An aspartate, set in a helical stretch crowded with other acidic residues, marks the site considered here on a bacterial antibiotic biosynthesis monooxygenase. The binder is an antibody Fv. All structures and outcomes below are model predictions, untested by experiment.

Target sequence: MITRVVKLTIDSHHVEEFIKTFESKQKDIAKFAGCQKVELLYDVACPNILYTISHWDTEDHLQDYRDSGFFEDTWTTVKKLFAGKPEAWSLKQVEA

Starting design: VH: DVQLQESGPSLVKPSQTLSLTCSVTGDSISRSSWSWIRKFPGNRLEYMGYVRRSGTAFYNPSLKSRISITRDTSKNQYYLDLNSVTTEDTATYYCANETLVYWGQGTLVTVSA VL: DIVLTQSPATLSVTPGNSVSLSCRASQSIRVNLHWYQQKSHESPRLLIKYADELESGIPSRFRGRGRGTRFRLSINSVETEDFGMYFCQQSHSRLLTFGGGTKLEIK

Predicted structure:
């Protein structure tokens, strides 16, 4: 299980547009093979900082999504709304 | 408007390599994944695999190391190589886009001595 | 591999009547089931994506439904152009698989 976290700093004038765009795509992302869940969160202190959190069965599943034309089209659309450089992490749960 | 077209030999001898080309127009193959599918006599469809934007590929495990899917982005083409063919590889071969919405017209390849 | 079982293998219908085709998956595939039509000497044509979403340009007499392991394609008031093969296909796994097909033929 891979948890993918993406931090996006959105131009404060375009936060509503970003959220609307992402919500229109969210169900489609969840339909990719191996995708278990997709969430959009905002930073309570800085609401123009948003996080996408997605869960993938394996790294190969995440790679298939990121290599898809769907991802390319979505990224091209949303990157013009950014006010800062995106950051991303692919994480695994630490086992006790 | 995306169009795909398969090209290659229609007859291949057993034990040889079947090699096909898919030519794509109306989209850049560097932007998404691209597939090969085949249809056997009797209407059974088999997904063969895809090549990713990154250039790496996924293959149907039933084809194991016999299959290679590669691409040349400068020509906007991608390729199927199937090694060590037998008469059981006789099929109509299709190329298709990532979502299997756009398909080539298909090319029949017969494997016969 | 996820096995898709289509039934019936052949369905004979008089134009104007309605039909329903079945596809059953060997495990849950959620809504990741798509329907294709293929006529002789043609490439497959996508009709329904993700169980119930009609593809652009496809007549509204085609309707899909289902989730999990059981899916159906309905054709209301079959037209002569609808005769041919119908395949279901799943995208739940990286290895895409197809059903064995249902032949829709004139009665």
């Amino acid at each position: 299980m891979i948890t993918r976290v993406v931090k996006l700093t959105i131009d404060s004038h375009h936060v509503e547009e970003f959220i609307k765009t992402f919500e229109s795509k969210q169900k489609d992302i969840a339909k990719f093979a191996g995708c278990q869940k997709v969430e959009l969160l905002y930073d309570v202190a800085c609401p123009n900082i948003l996080y996408t959190i997605s869960h993938w069965d394996t790294e190969d599943h995440l790679q298939d999504y990121r290599d898809s034309g769907f991802f390319e089209d979505t990224w091209t659309t949303v990157k013009k709304l950014f006010a800062g450089k995106p950051e991303a992490w692919s994480l695994k749960q630490v086992e006790a | 408007d995306v169009q795909l077209q398969e090209s290659g030999p229609s007859l291949v001898k057993p034990s040889q390599t079947l090699s096909l080309t898919c030519s794509v127009t109306g989209d850049s193959i560097s932007r998404s994944s691209w597939s090969w599918i085949r249809k056997f006599p009797g209407n059974r469809l088999e997904y063969m695999g895809y090549v990713r934007r990154s250039g790496t590929a996924f293959y149907n495990p039933s084809l194991k190391s016999r299959i290679s899917i590669t691409r040349d982005t400068s020509k906007n083409q991608y390729y199927l190589d199937l090694n060590s063919v037998t008469t059981e590889d006789t099929a109509t071969y299709y190329c298709a886009n990532e979502t299997l919405v756009y398909w080539g017209q298909g090319t029949l390849v017969t494997v016969s001595a | 591999d996820i096995v898709l079982t289509q039934s019936p293998a052949t369905l004979s219908v008089t134009p104007g009547n309605s039909v329903s085709l079945s596809c059953r998956a060997s495990q849950s595939i959620r809504v990741n089931l798509h329907w294709y039509q293929q006529k002789s000497h043609e490439s497959p044509r996508l009709l329904i994506k993700y169980a119930d979403e009609l593809e652009s340009g496809i007549p509204s007499r085609f309707r899909g439904r289902g989730r999990g392991t059981r899916f159906r394609l309905s054709i209301n008031s079959v037209e002569t152009e609808d005769f041919g093969m119908y395949f279901c296909q799943q995208s739940h796994s990286r290895l895409l698989t197809f059903g064995g097909g249902t032949k829709l033929e004139i009665k």

Numbering is sequential along each chain, and residues not labelled heavy-chain or light-chain belong to the target. The aspartate in question, Asp64, initially pairs with heavy-chain Arg52 and light-chain Arg94 and hydrogen-bonds to heavy-chain Tyr50. Heavy-chain Arg53 reaches Glu72, while the light chain extends to Lys31. This design is the first running best.

The first step combines heavy-chain Arg52→Gly and light-chain Arg94→Lys, which are predicted to weaken the association greatly. Both arginines form salt bridges with Asp64, and the light-chain one also bridges to Asp60. Glycine removes a charge and lysine offers fewer hydrogen-bond donors, so either could explain why the variant has no reliable pose.

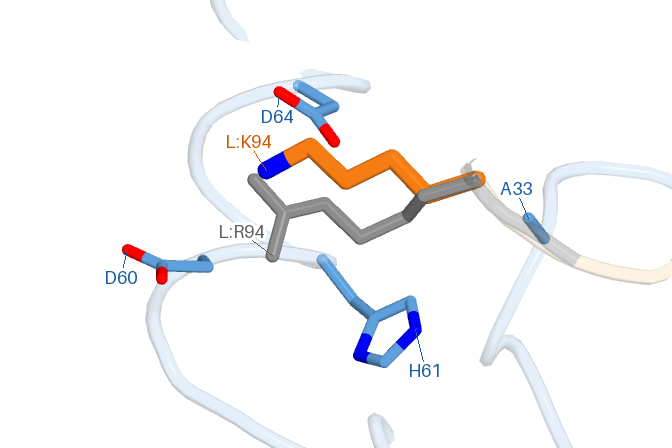
Light-chain Arg94→Lys, overlaid on the earlier pose, with the old side chain gray, the new one orange and target Ala33, Asp60, His61 and Asp64 blue. Dashes in these pictures mark polar contacts in a single prediction; the text follows the consensus of the predictions, so the two can differ.

Should heavy-chain Arg52→Gln and Arg53→Lys be adopted with light-chain Tyr50→Val and Arg94→Asn, the target is expected to be held far more weakly. The model cannot place this variant with confidence. Loss of the arginines facing Asp60, Asp64 and Glu72 is a likely cause, though the ring against Lys31 goes too.

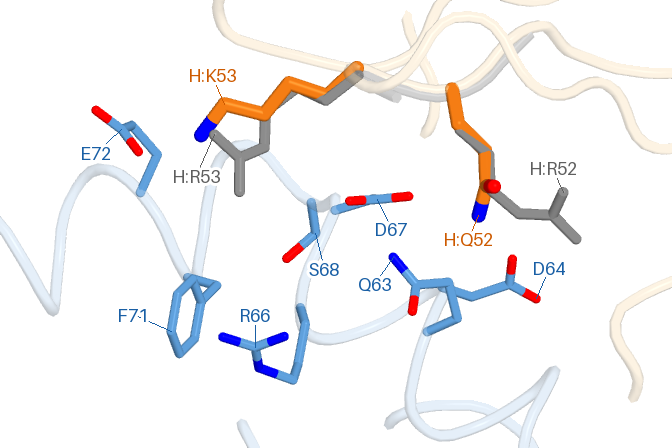
Heavy-chain Arg53→Lys and Arg52→Gln, overlaid on the earlier pose, near Asp64, Arg66, Asp67 and Glu72.

According to the prediction, the heavy-chain Arg53→Tyr variant binds far worse than the running best. This CDR-H2 arginine hydrogen-bonds to the backbone of Arg66 and Asp67 and pairs with Glu72. Tyrosine has neither the charge nor the array of donors, which probably explains why this substitution alone leaves no dependable pose.

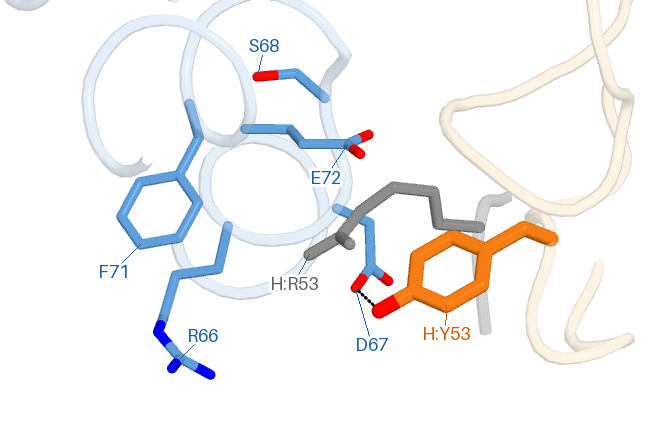
Heavy-chain Arg53→Tyr beside Arg66, Asp67 and Glu72.

With heavy-chain Ser33→Pro, the modelled interaction benefits. The CDR-H1 serine only grazes Asp67, whereas proline packs against Asp67 and Ser68 and may stiffen the loop. Heavy-chain Arg31 gains a salt bridge to Asp73, while heavy-chain Ser54 loses its hydrogen bond to Asp67. The variant becomes the running best.

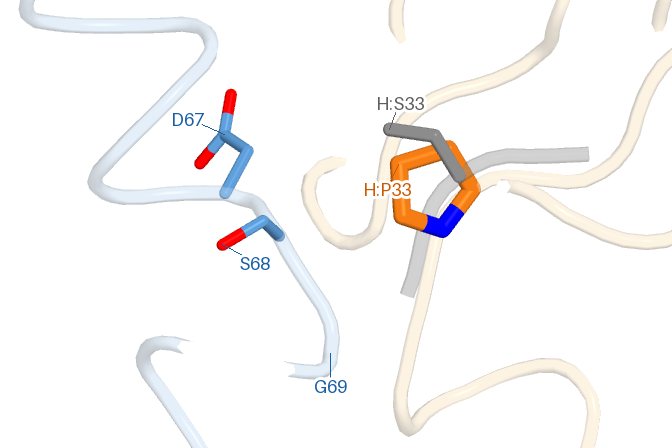
Heavy-chain Ser33→Pro beside Asp67, Ser68 and Gly69.

Relative to the running best, heavy-chain Phe58→Tyr leaves the predicted association essentially unaltered. Neither ring makes a lasting contact with the target, so the added hydroxyl apparently has little to offer, and it is not kept.

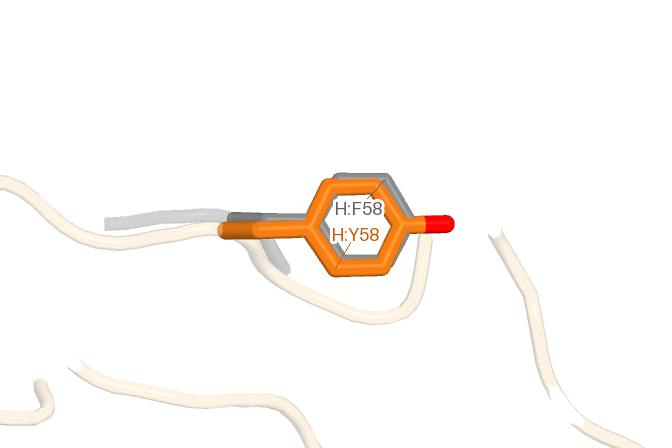
Heavy-chain Phe58→Tyr, with no target residue near enough to draw.

If heavy-chain Arg53→Asn and Glu98→His accompany light-chain Ser91→Ile and Arg94→Tyr, the computed hold on the target is much weaker. Besides removing salt-bridging arginines, the set replaces the CDR-H3 glutamate that rests on Ser68 and hydrogen-bonds to the Gly69 backbone. No convincing pose remains, and the effects cannot be separated.

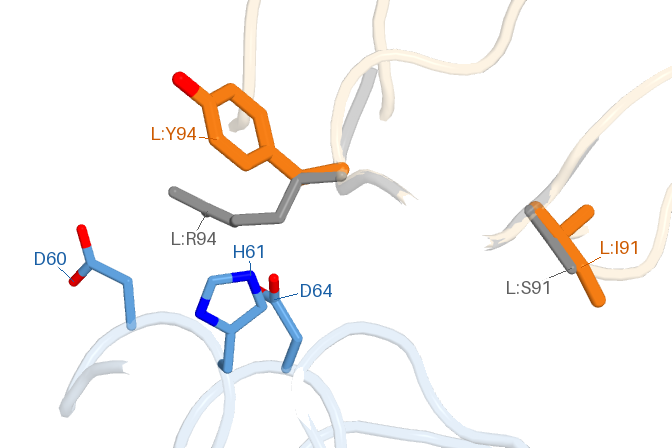
Light-chain Arg94→Tyr and Ser91→Ile, overlaid on the earlier pose, near Asp60, His61 and Asp64.

The variant carrying heavy-chain Arg53→Lys, Phe58→Gly and Glu98→Arg with light-chain Glu53→Asp is predicted to bind far worse. Its placement is uncertain. Lysine may fail to reproduce the arginine's backbone hydrogen bonds, but the charge reversal beside Ser68 and the shorter acid facing Lys31 could also contribute.

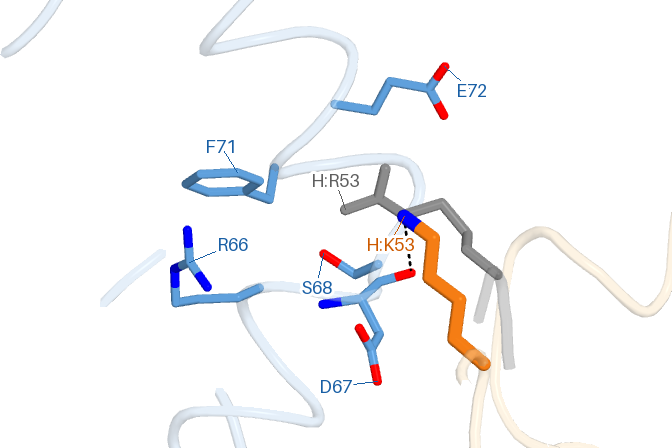
Heavy-chain Arg53→Lys beside Arg66, Asp67 and Glu72.

Under light-chain Ser91→Gly, the predicted interaction suffers. Both residues merely brush Ala33, yet heavy-chain Arg52 loses its salt bridge to Asp64 and light-chain Arg94 its packing on His61. The effect seems indirect, perhaps through a more flexible CDR-L3, and the serine stays for now.

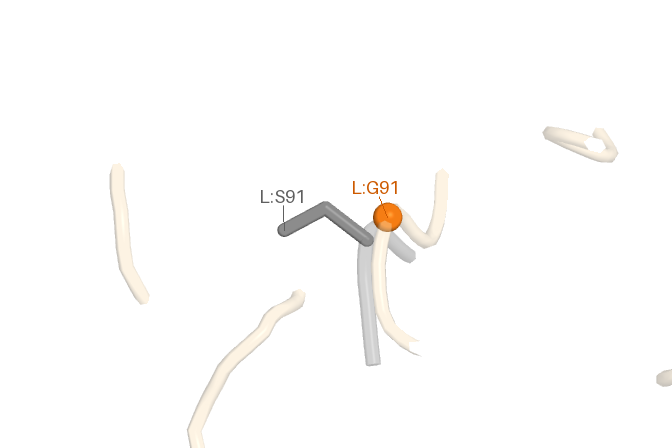
Light-chain Ser91→Gly, with no target residue within drawing range.

Light-chain Tyr50→Ala and Ser93→Thr together sharply weaken the modelled association. The CDR-L2 tyrosine lies against Lys31, while the serine scarcely reaches Ala33. Loss of that packing surface is a plausible reason for the unresolved pose, although the threonine cannot be excluded.

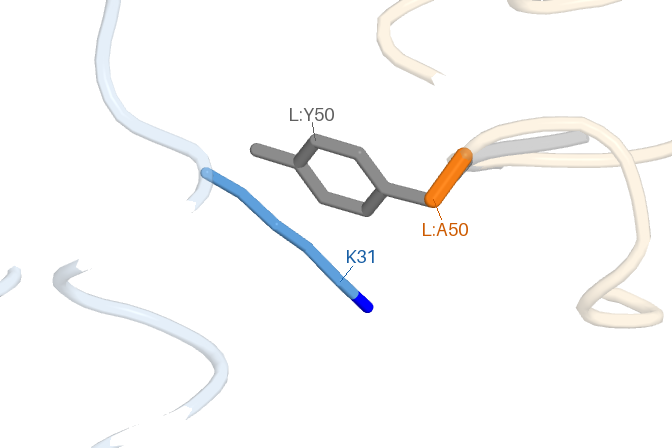
Light-chain Tyr50→Ala beside Lys31.

Should heavy-chain Arg53→Ala be adopted with light-chain Val31→Asp, Tyr50→Lys and Ser91→Ile, the target is expected to be held far less tightly. Alanine cannot supply the bridge to Glu72, and the new lysine would bring like charge toward Lys31. Without a trustworthy pose, no single cause can be assigned.

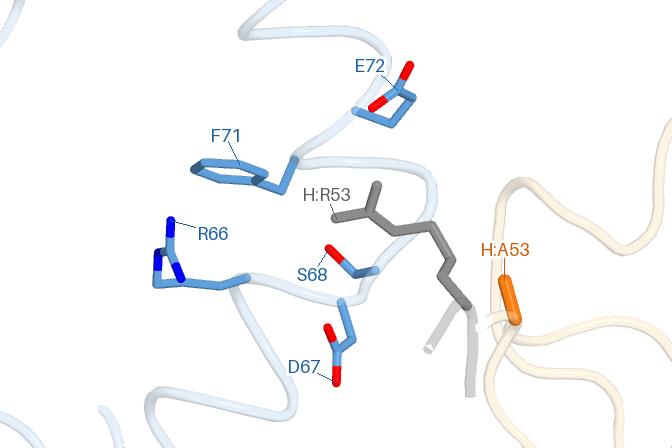
Heavy-chain Arg53→Ala, overlaid on the earlier pose, near Arg66, Asp67 and Glu72.

According to the prediction, light-chain Tyr50→Glu binds worse than the running best. Glutamate still packs on Lys31, and light-chain Asn32 gains a hydrogen bond to that residue's backbone, but no new salt bridge appears. The position may be better served by a nonpolar surface along the lysine's hydrocarbon stem than by an opposing charge.

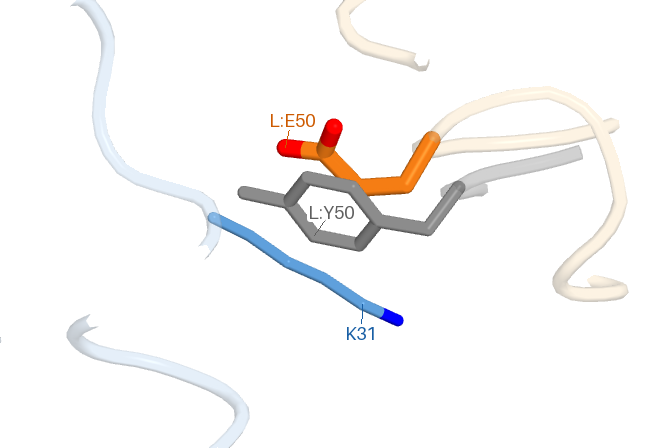
Light-chain Tyr50→Glu beside Lys31.

With heavy-chain Ser54→Asn and Glu98→Leu plus light-chain Glu53→Met and Arg94→Glu, the computed interaction suffers severely. The substitutions remove the side chains bonding to Gly69 and Lys31 and put an acid where arginine meets Asp60 and Asp64. Repulsion may therefore compound the lost bonds, and no credible pose emerges.

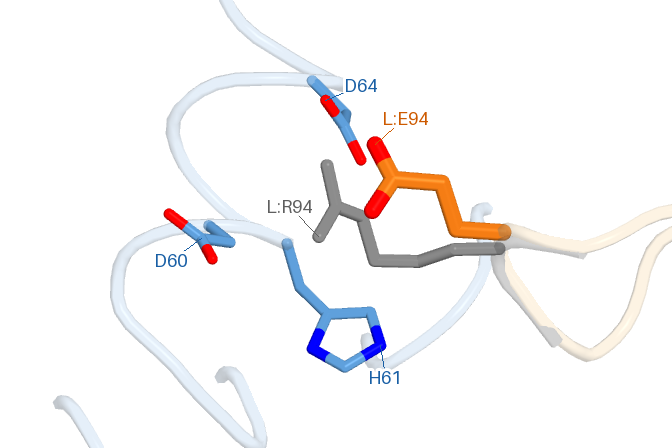
Light-chain Arg94→Glu, overlaid on the earlier pose, near Asp60, His61 and Asp64.

Relative to the running best, heavy-chain Arg31→Lys and Thr99→Ser with light-chain Ser91→Gly and His92→Tyr strengthen the predicted association. Where histidine only skims Ala33 and Gly34, the CDR-L3 tyrosine hydrogen-bonds to Asp57, packs on His61 and makes a backbone hydrogen bond with it. Light-chain Arg30 now pairs with Asp57, and heavy-chain Arg53 adds a bond to the Ser68 backbone and packing on Glu72.

Against this, the bridge to Asp73 disappears, heavy-chain Arg52 releases Asp64 and Asp67, and light-chain Arg94 no longer packs on His61. Heavy-chain position 99 has no stable contact before or after. All four substitutions are carried forward, including the glycine that was unfavorable alone.

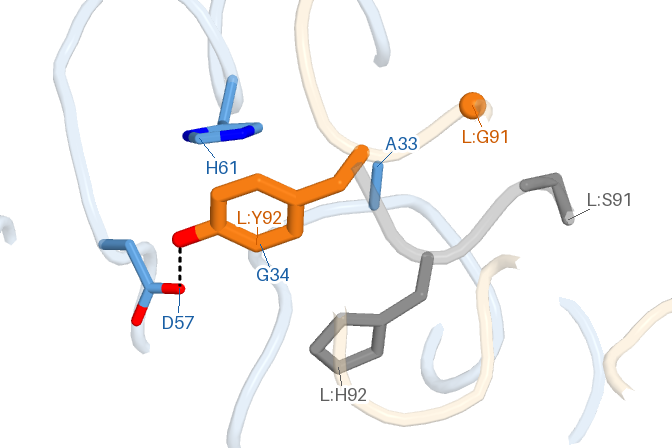
Light-chain His92→Tyr and Ser91→Gly near Ala33, Gly34, Asp57 and His61.

Should the reversal light-chain Tyr92→His be adopted, the modelled hold is far weaker. Histidine makes only glancing contacts with Ala33, Gly34 and His61. Light-chain Arg30 loses Asp57 and light-chain Asn32 loses Ala33, although light-chain Arg94 gains packing on Asp64. This isolates the tyrosine as important in the new background, probably because its longer side chain can cover His61 while reaching Asp57. It is retained.

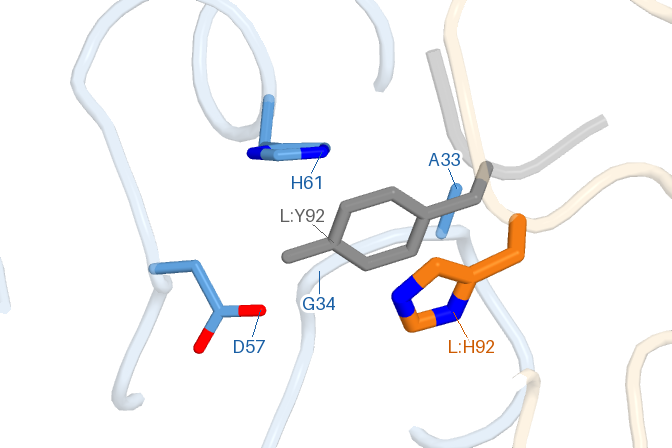
Light-chain Tyr92→His near Ala33, Gly34, Asp57 and His61.

The heavy-chain Ser54→Asp variant is predicted to bind better than the running best, and replaces it. Neither residue touches the target consistently at this stage, so the contacts do not account for the gain.

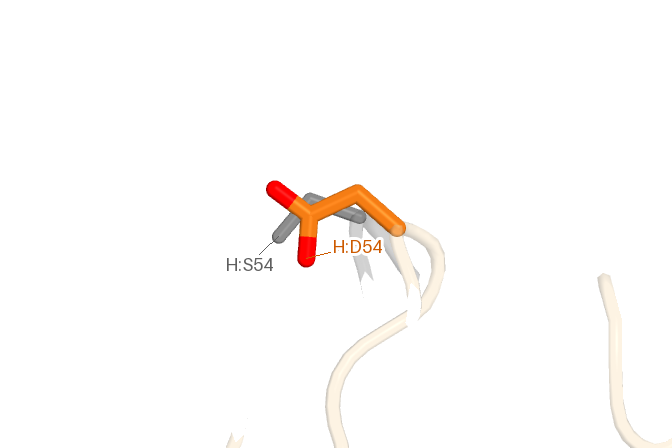
Heavy-chain Ser54→Asp, with no target residue close enough to show.

With heavy-chain Glu98→Asp and light-chain Tyr92→Pro, the predicted interaction suffers greatly. The shorter acid may not reach Gly69, while proline lacks both the phenol that engages Asp57 and His61 and a backbone amide hydrogen. Either change could underlie the failure to find a firm pose.

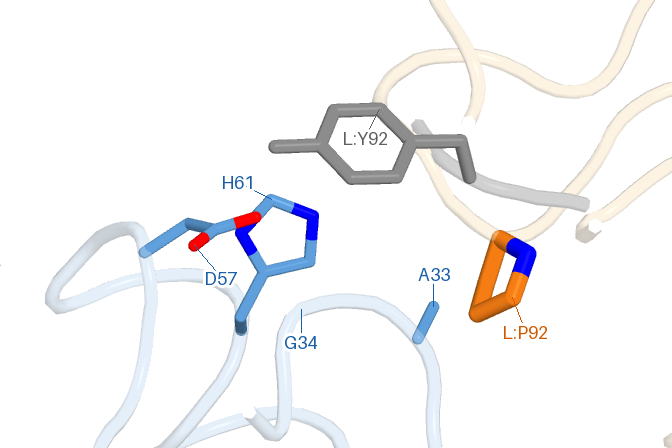
Light-chain Tyr92→Pro, overlaid on the earlier pose, near Asp57 and His61.

Relative to the running best, heavy-chain Tyr50→Lys with light-chain Tyr50→Leu strengthens the computed association. The heavy-chain tyrosine by now hardly meets Asp64, whereas lysine forms a salt bridge to it. Leucine preserves the packing on Lys31, suggesting that an aromatic ring is dispensable there. Both are kept, though their separate contributions are unknown.

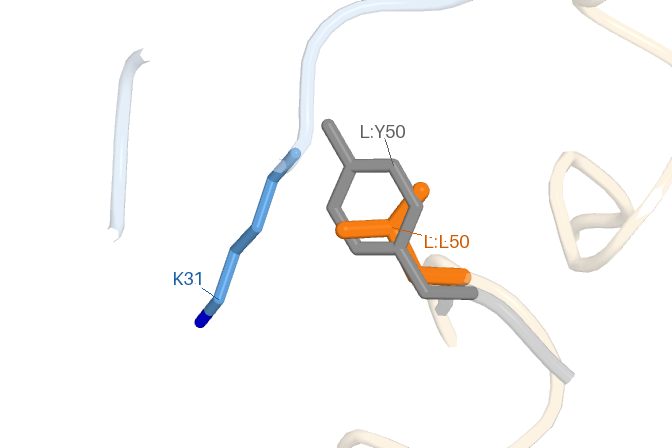
Light-chain Tyr50→Leu beside Lys31.

This variant is the best overall, with a confidently modelled interface and far better predicted binding than the start. It carries heavy-chain Arg31→Lys, Ser33→Pro, Tyr50→Lys, Ser54→Asp and Thr99→Ser, and light-chain Tyr50→Leu, Ser91→Gly and His92→Tyr.

Final design: VH: DVQLQESGPSLVKPSQTLSLTCSVTGDSISKSPWSWIRKFPGNRLEYMGKVRRDGTAFYNPSLKSRISITRDTSKNQYYLDLNSVTTEDTATYYCANESLVYWGQGTLVTVSA VL: DIVLTQSPATLSVTPGNSVSLSCRASQSIRVNLHWYQQKSHESPRLLIKLADELESGIPSRFRGRGRGTRFRLSINSVETEDFGMYFCQQGYSRLLTFGGGTKLEIK

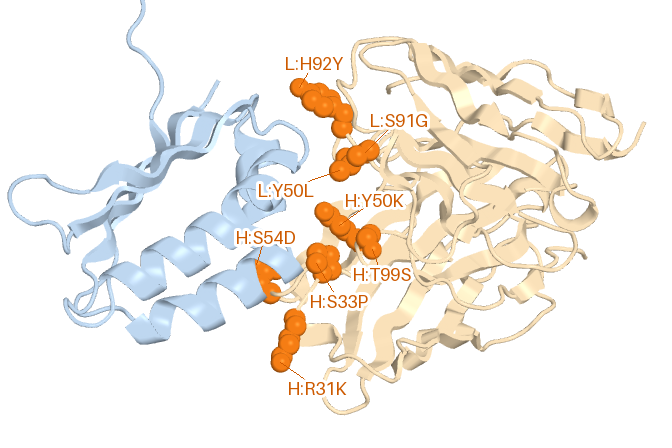
The final complex, with the target pale blue, the binder pale orange and side chains that differ from the start as orange spheres.

The predictions favor a binder that meets the target's acids with well-placed basic side chains: heavy-chain Arg53 at Glu72 and the backbone of residues 66 to 68, heavy-chain Lys50 at Asp64, light-chain Arg94 at Asp60 and Asp64, and light-chain Arg30 at Asp57. They also favor light-chain Tyr92 spanning Asp57 and His61, and compact heavy-chain Pro33 against Ser68. Single substitutions support heavy-chain Arg53 and Pro33, light-chain Tyr92 and, without an evident contact, heavy-chain Asp54. The other preferences rest largely on modelled contacts and combined changes, including heavy-chain Arg52 against Asp67, heavy-chain Glu98 at Gly69, and light-chain Glu53 pairing with Lys31 beside a sizeable hydrophobic residue at light-chain position 50. The changes to avoid, on these predictions, are replacing heavy-chain Arg53 or light-chain Tyr92, placing an acid at light-chain position 50, introducing light-chain Gly91 on its own and, less certainly, giving up light-chain Arg94.